# A nanobody against a pentapeptide repeat protein

A tyrosine near the C-terminus marked the site on the target, a pentapeptide repeat-containing protein from Cyanobacteriota. It offered a binder both a ring to lean on and a backbone to pair with. All structures and effects on binding described here were computed, and none was measured.

Target sequence: MFNQPLHSARELLVRYRSGERAFKGAYLEGVNLQGTRLKRVNLIGANLIRADLSGANLYGANLSGADLSYANLKGTYLASANLTGANLNGTNQDEADFDGAIMPDGRIRWSGLEPTEYRSAS

Starting nanobody: EVQLVESGGGVVQPGGSLRLSCAASGFTISNHGMYWYRQAAGIERELIATIIDDDTTYYVDSVKGRFTISRDNSENTMYLQMNSLRAEDTGLYYCARIDLGPRVIVYWGQGTLVTVSS

In silico complex, binder last:
Amino acid sequence: MFNQPLHSARELLVRYRSGERAFKGAYLEGVNLQGTRLKRVNLIGANLIRADLSGANLYGANLSGADLSYANLKGTYLASANLTGANLNGTNQDEADFDGAIMPDGRIRWSGLEPTEYRSAS
Amino acid sequence: EVQLVESGGGVVQPGGSLRLSCAASGFTISNHGMYWYRQAAGIERELIATIIDDDTTYYVDSVKGRFTISRDNSENTMYLQMNSLRAEDTGLYYCARIDLGPRVIVYWGQGTLVTVSS
Repeated sequence: MFNQPLHSARELLVRYRSGERAFKGAYLEGVNLQGTRLKRVNLIGANLIRADLSGANLYGANLSGADLSYANLKGTYLASANLTGANLNGTNQDEADFDGAIMPDGRIRWSGLEPTEYRSAS
Repeated sequence: EVQLVESGGGVVQPGGSLRLSCAASGFTISNHGMYWYRQAAGIERELIATIIDDDTTYYVDSVKGRFTISRDNSENTMYLQMNSLRAEDTGLYYCARIDLGPRVIVYWGQGTLVTVSS
């Protein structure tokens, strides 16, 4: 019998409220996380296909490598999130905040001041 | 002052290996997300690998299984082990520190050149 992956929004939220932040590889396809508070959560490589994340607070979250295809990101707060290598195909991004996020291709998005860049003199 | 110094680039044959180093000074490397980018002639820099937090790593598909990112916190140095090199891996390789927040700050090294040619 194979181990069952994490696949419950309720279980995620209970563990998050207990202080846990690491949920790498969580299986959360189609789950309802609308309006939830998940700041700085680690969901590296998570399956969030078709998840409802509308209005969720994911400030500073690590979603690198996560599959968010067809997820609802309407009004989602993703400022300073790491989305490196994430799949955002088919998402609803209306009113989403990506300010300061690392986007899937490694570029940094901003809506205010451009990133400050320093180059080492070697 | 934050500095990043890449080394280890060179000319290799297809199928060869190289190990790149990124020596950091002015900060403790384990406290930050660290990144490898590369830039082939005439195209934009592309992310290839990252190491963050508890040494969690991510690789783009084109290097997955061939490249390994790591860091040695006692030497304050990040590494990129590159195996099974291909001609399309040719480019200038940069390490970076990216500070996320209300103001994003990116620190780049100068780059080290990798040339894969037969």

Numbering ran sequentially along each chain, without an antibody scheme. The binder's CDR3 and following framework paired with the target strand around that tyrosine, Tyr118, while CDR2 reached target Lys24. Each mutant was made from, and compared with, the best design so far, called the reference.

## The paired strand and the CDR1 and CDR2 flank

I105V/V106I altered CDR3. Binder Ile105 had rested on target Tyr118, and binder Val106 had made backbone hydrogen bonds with target Thr116 and Tyr118. The predicted verdict was improved binding, and this mutant became the reference. Those contacts survived, and the new Ile106 also packed against target Ile108, Pro115 and Glu117. Both positions remained β-branched, which probably suited a strand, but neither mutation could be credited alone.

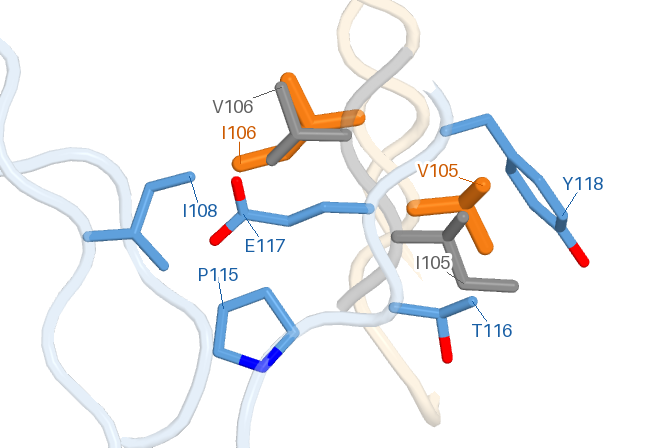
I105V/V106I beside target Ile108 and Pro115 to Tyr118, with old side chains gray, new ones orange and target residues blue. Throughout, dashed lines are the polar contacts of just the one model drawn; a bond that most other predictions lack is treated as absent in the text.

In T56E/I106S, glutamate replaced a threonine that hydrogen-bonded to target Lys24 and touched Ile44, while serine replaced the strand isoleucine. The mutant was predicted to be far less able to bind. It could not be placed reliably on the target, so no contacts explained the loss.

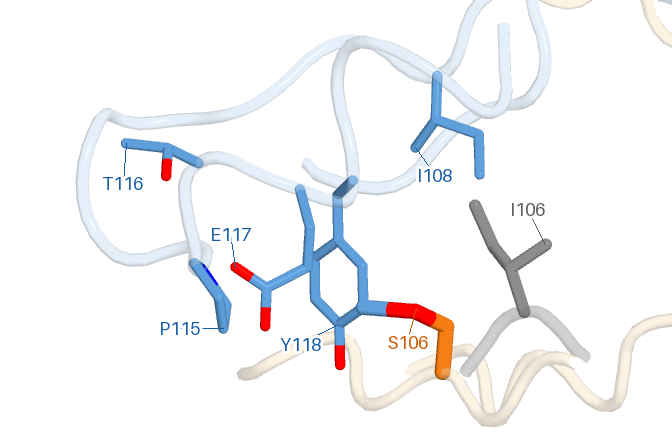
I106S with target Ile108 and Pro115 to Tyr118.

G33Q/Y58N changed CDR1 and CDR2 residues that lacked steady target contacts in the reference. The model indicated a stronger interface, and both mutations were carried forward. Binder Gln33 hydrogen-bonded to target Asn62, Ser64 and Asn82, whereas binder Asn58 only grazed target Gly65 and Gly85. Glutamine's amide, both donor and acceptor, plausibly suited this polar patch, although it was never tested alone.

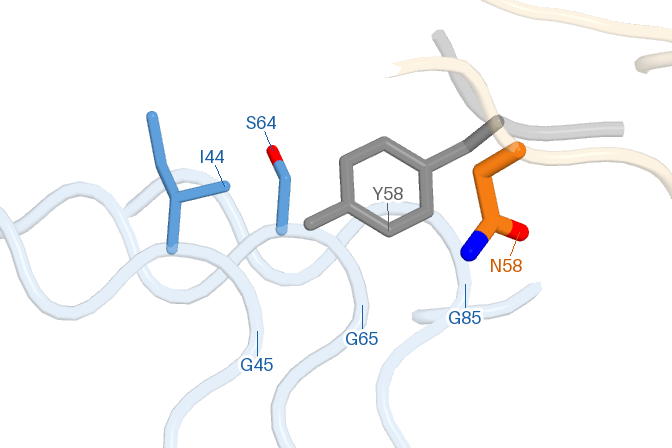
Y58N with target Ile44, Gly45, Ser64, Gly65 and Gly85.

D55S/I106N replaced an aspartate that brushed target Lys24 and the isoleucine lying against target Ile108, Pro115 and Glu117. With these mutations made, the reference was expected to remain much the better binder. No dependable complex emerged. A polar residue at binder position 106 may have suited its nonpolar neighbours poorly, but D55S could also have contributed.

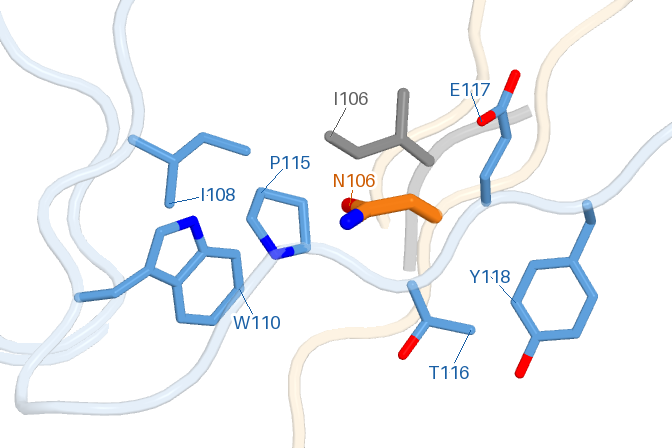
I106N with target Ile108, Trp110 and Pro115 to Tyr118.

D54E lengthened an acidic CDR2 residue that had no consistent target partner. It brought a predicted gain in affinity and became the reference. The glutamate had no consistent partner either, so the contacts left the gain unexplained.

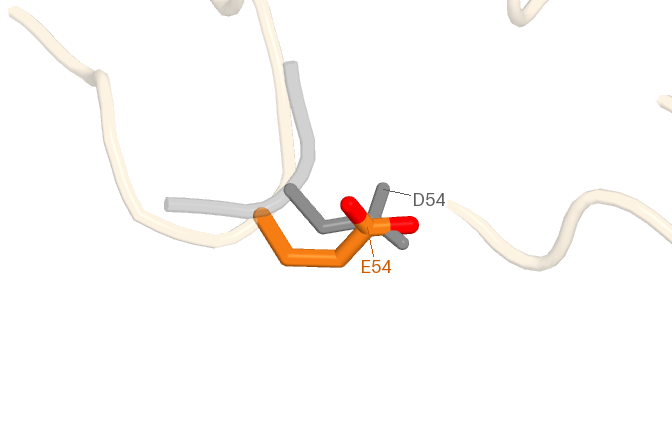
D54E, with no target residue close enough to be drawn.

## Loop contacts and the side chains of the strand

T56R/G101N replaced the threonine bonded to target Lys24 and a CDR3 glycine whose backbone bonded to target Ser80. The computed verdict was much worse binding. Both hydrogen bonds vanished, leaving the arginine skimming target Lys24, Gly25, Ile44 and Gly45, and the asparagine skimming target Tyr59, Gly60 and Ser80. Repulsion between arginine and lysine, or the loss of glycine's backbone freedom, could have been responsible.

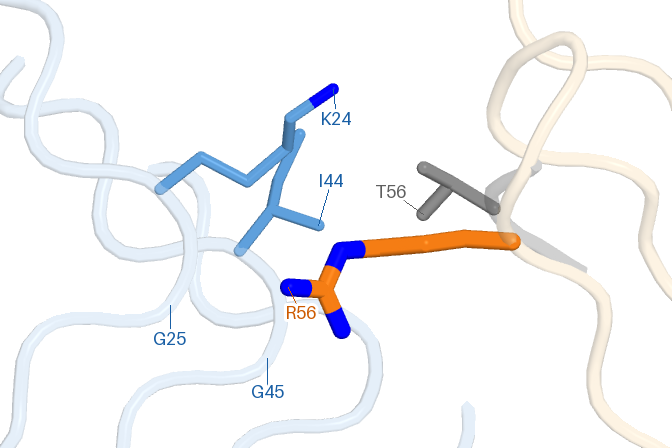
T56R with target Lys24, Gly25, Ile44 and Gly45.

R103W exchanged a CDR3 arginine that hydrogen-bonded to target Thr116. This was expected to leave the nanobody less able to bind. Tryptophan lay against that threonine without bonding to it, and binder Val104 lost touch with target Gly100. The ring's packing apparently did not make up for these losses.

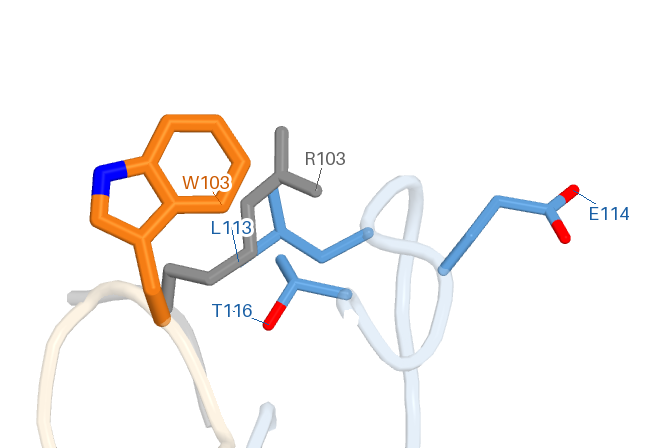
R103W with target Leu113, Glu114 and Thr116.

I52N/I106L replaced a CDR2 isoleucine resting on target Ile44 and the strand isoleucine beside target Ile108 and Pro115. The model pointed to a much weaker interface and gave no trustworthy arrangement of the chains. Lost hydrophobic contact in CDR2 and lost β-branching in the strand were both possible causes.

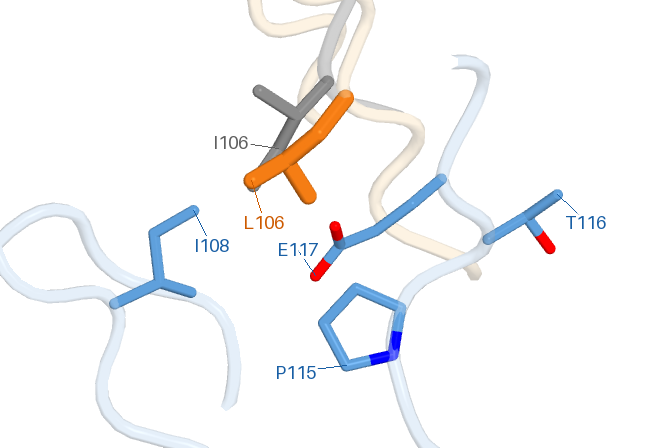
I106L with target Ile108, Pro115, Thr116 and Glu117.

V105T put a hydroxyl in place of a methyl on the valine touching target Tyr118. This mutant was predicted to roughly match the reference, which was retained. Threonine kept the ring contact, and binder Arg103 gained a hydrogen bond to the backbone of target Glu114. Similar shape seemed to be enough here.

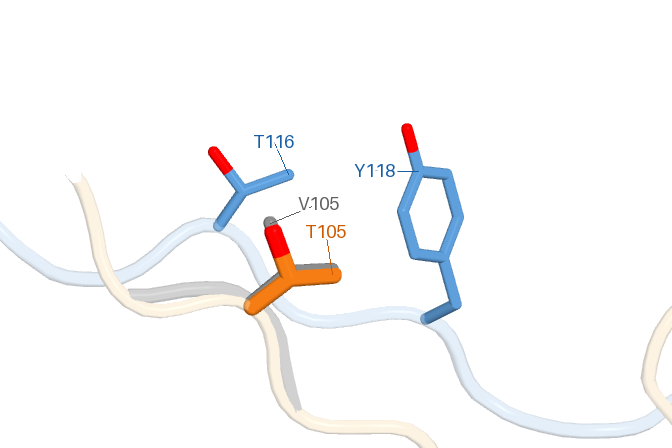
V105T with target Thr116 and Tyr118.

L100N changed a CDR3 leucine that sat against target Asn82 and Ile102. The result was a large loss of predicted affinity. Asparagine hydrogen-bonded to the backbone of target Ser80 and Ala81 and still met Ile102, but binder Tyr35 lost its contact with that isoleucine. The new bonds perhaps failed to repay the cost of stripping water from an amide.

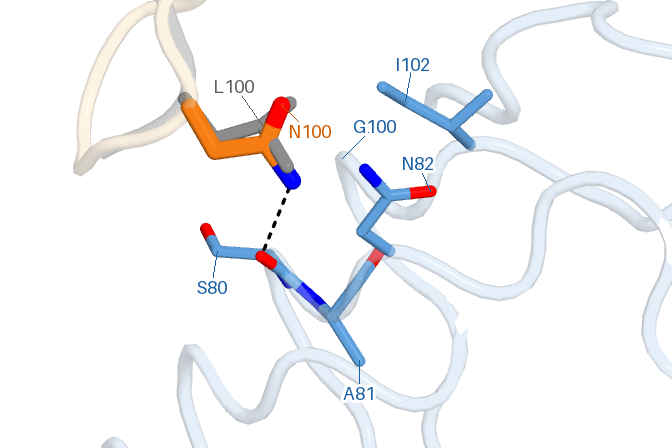
L100N with target Ser80, Ala81, Asn82, Gly100 and Ile102.

V105A/I106D replaced the valine on target Tyr118 and the isoleucine against target Ile108, Pro115 and Glu117. Predicted binding worsened sharply, and no reliable binding geometry was found. Both mutations removed β-branching, and aspartate would have brought negative charge near target Glu117, so either effect might have disrupted pairing.

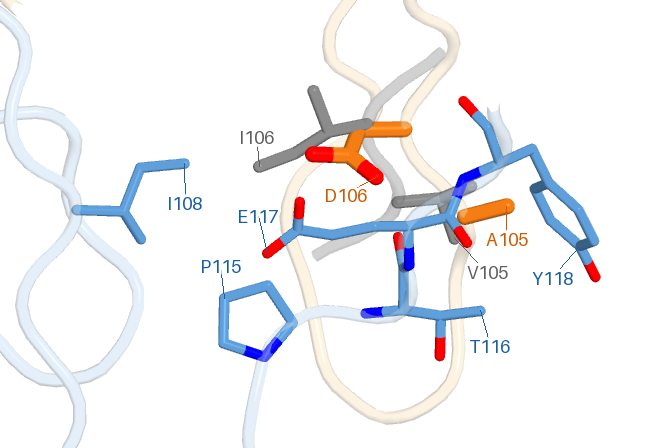
V105A/I106D laid onto the earlier design's pose, with target Ile108 and Pro115 to Tyr118.

## CDR2 and the surfaces beneath CDR3

T56F/N58Y replaced the threonine bonded to target Lys24 and the asparagine grazing target Gly65 and Gly85. The mutant was predicted to be better able to bind and became the reference. Binder Phe56 gave up the hydrogen bond but spread over target Lys24, Ile44, Ser64 and Gly65, while the restored Tyr58 lay on target Gly85. Glycines leave backbone exposed, which probably suited flat rings, though each mutation's share was unknown.

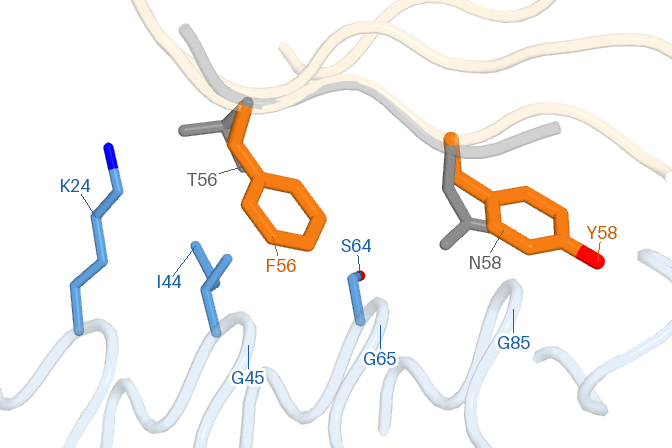
T56F/N58Y with target Lys24, Ile44, Gly45, Ser64, Gly65 and Gly85.

L100F/Y107W enlarged the leucine now touching target Ser80, Asn82 and Ile102, and a binder tyrosine leaning on target Tyr118. According to the model, this greatly weakened the interface. Both new residues kept the same partners, so the contacts offered no explanation.

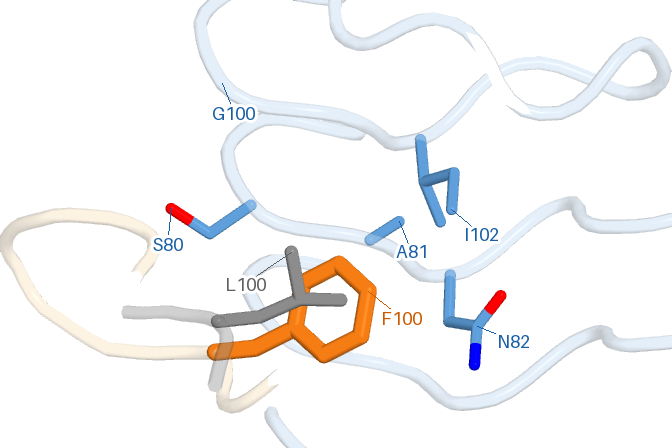
L100F with target Ser80, Ala81, Asn82, Gly100 and Ile102.

Y58L/I106H replaced the ring on target Gly85 and the isoleucine whose backbone paired with target Thr116 and Tyr118. Against this mutant, the reference was predicted to be the better binder by far. Leucine met target Ser64 and Gly65, while histidine kept only the packing against target Pro115 and the backbone pairing with Tyr118. Binder Val104 also lost its bond to target Thr116, and binder Tyr35 left target Ile102. The partial unpairing suggested that histidine fitted poorly, without clearing Y58L.

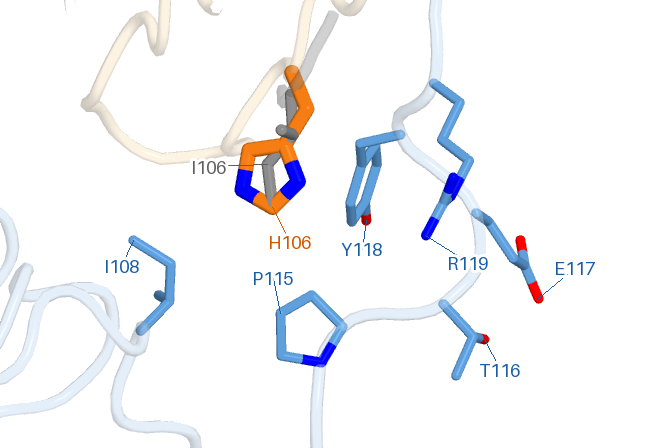
I106H with target Ile108 and Pro115 to Arg119.

L100I/Y107R again changed the leucine over target Ser80, Asn82 and Ile102 and the tyrosine on target Tyr118. Predicted affinity fell steeply. The new residues retained those partners, but binder Tyr35 lost target Ile102. Altered branching may have disturbed this shared patch, or the missing aromatic ring may have mattered.

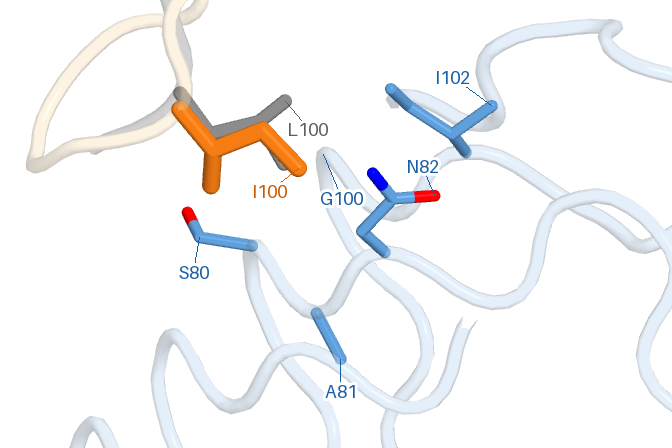
L100I with target Ser80, Ala81, Asn82, Gly100 and Ile102.

V104Y enlarged a valine nestled among target Gly100, Ile108 and Pro115 and paired with Thr116. The modelled verdict was far poorer binding. Tyrosine kept the pairing, hydrogen-bonded to target Ser80 and reached Trp110, but left Ile108. Hydrogen bonds from binder Gly101 to target Ser80 and from binder Arg103 to target Thr116 disappeared, suggesting that the ring displaced its own loop.

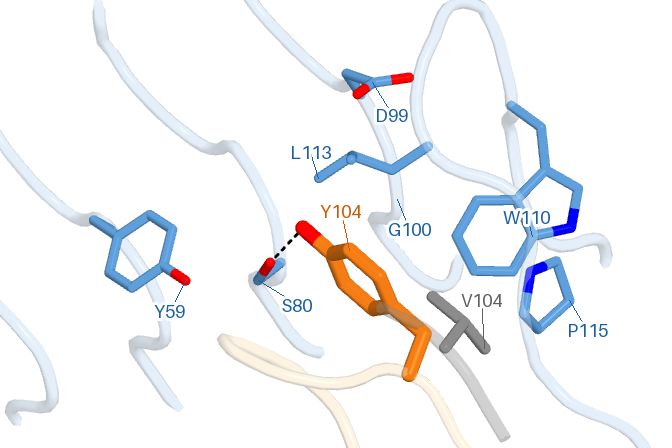
V104Y with target residues including Ser80, Gly100, Trp110 and Pro115.

I106V shortened the isoleucine touching target Ile108, Pro115 and Glu117. The nanobody was expected to be about as able to bind as before, and the reference stayed. Valine lost that packing but preserved the backbone pairing. Binder Tyr37 gained packing against target Gly106, while binder Arg103 lost its bond to target Thr116. A nonpolar β-branched residue thus seemed more important than isoleucine's extra reach.

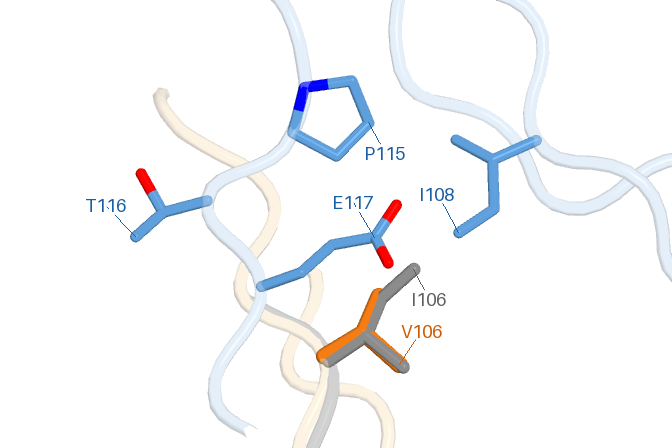
I106V with target Ile108, Pro115, Thr116 and Glu117.

## The interface as a whole

The best design was the reference established by T56F/N58Y. It differed from the start by G33Q/D54E/T56F/I105V/V106I and was predicted to bind far better, with a confidently modelled interface.

Final sequence: EVQLVESGGGVVQPGGSLRLSCAASGFTISNHQMYWYRQAAGIERELIATIIDEDFTYYVDSVKGRFTISRDNSENTMYLQMNSLRAEDTGLYYCARIDLGPRVVIYWGQGTLVTVSS

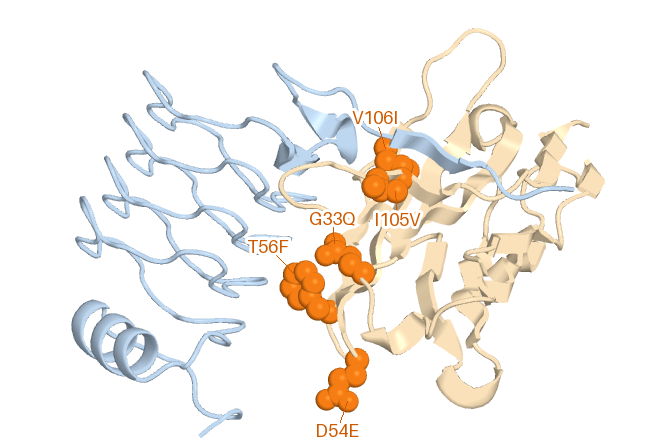
The final complex, with the target pale blue, the binder pale orange and side chains that differ from the start as orange spheres.

The predictions favored a binder whose Val104, Ile106 and Trp108 paired backbone to backbone with target Thr116, Tyr118 and Ser120. Along the binder strand, they preferred compact valine at 104, accepted valine or threonine at 105, and accepted isoleucine or valine at 106. Nearby, they preferred leucine at 100, against target Ile102, and hydrogen-bonding arginine at 103. On the binder's flank, they favored an amide at 33 and aromatic rings at 56 and 58, each supported only by paired mutations, and glutamate at 54 for no evident reason.

The clearest things to avoid in the binder were bulky rings at 103 and 104 and asparagine at 100. Every mutant with something other than isoleucine or valine at 106 also fared far worse, although each carried a second mutation. Overall, the predictions favored keeping the paired strand and its snug packing intact, even over new hydrogen bonds from CDR3.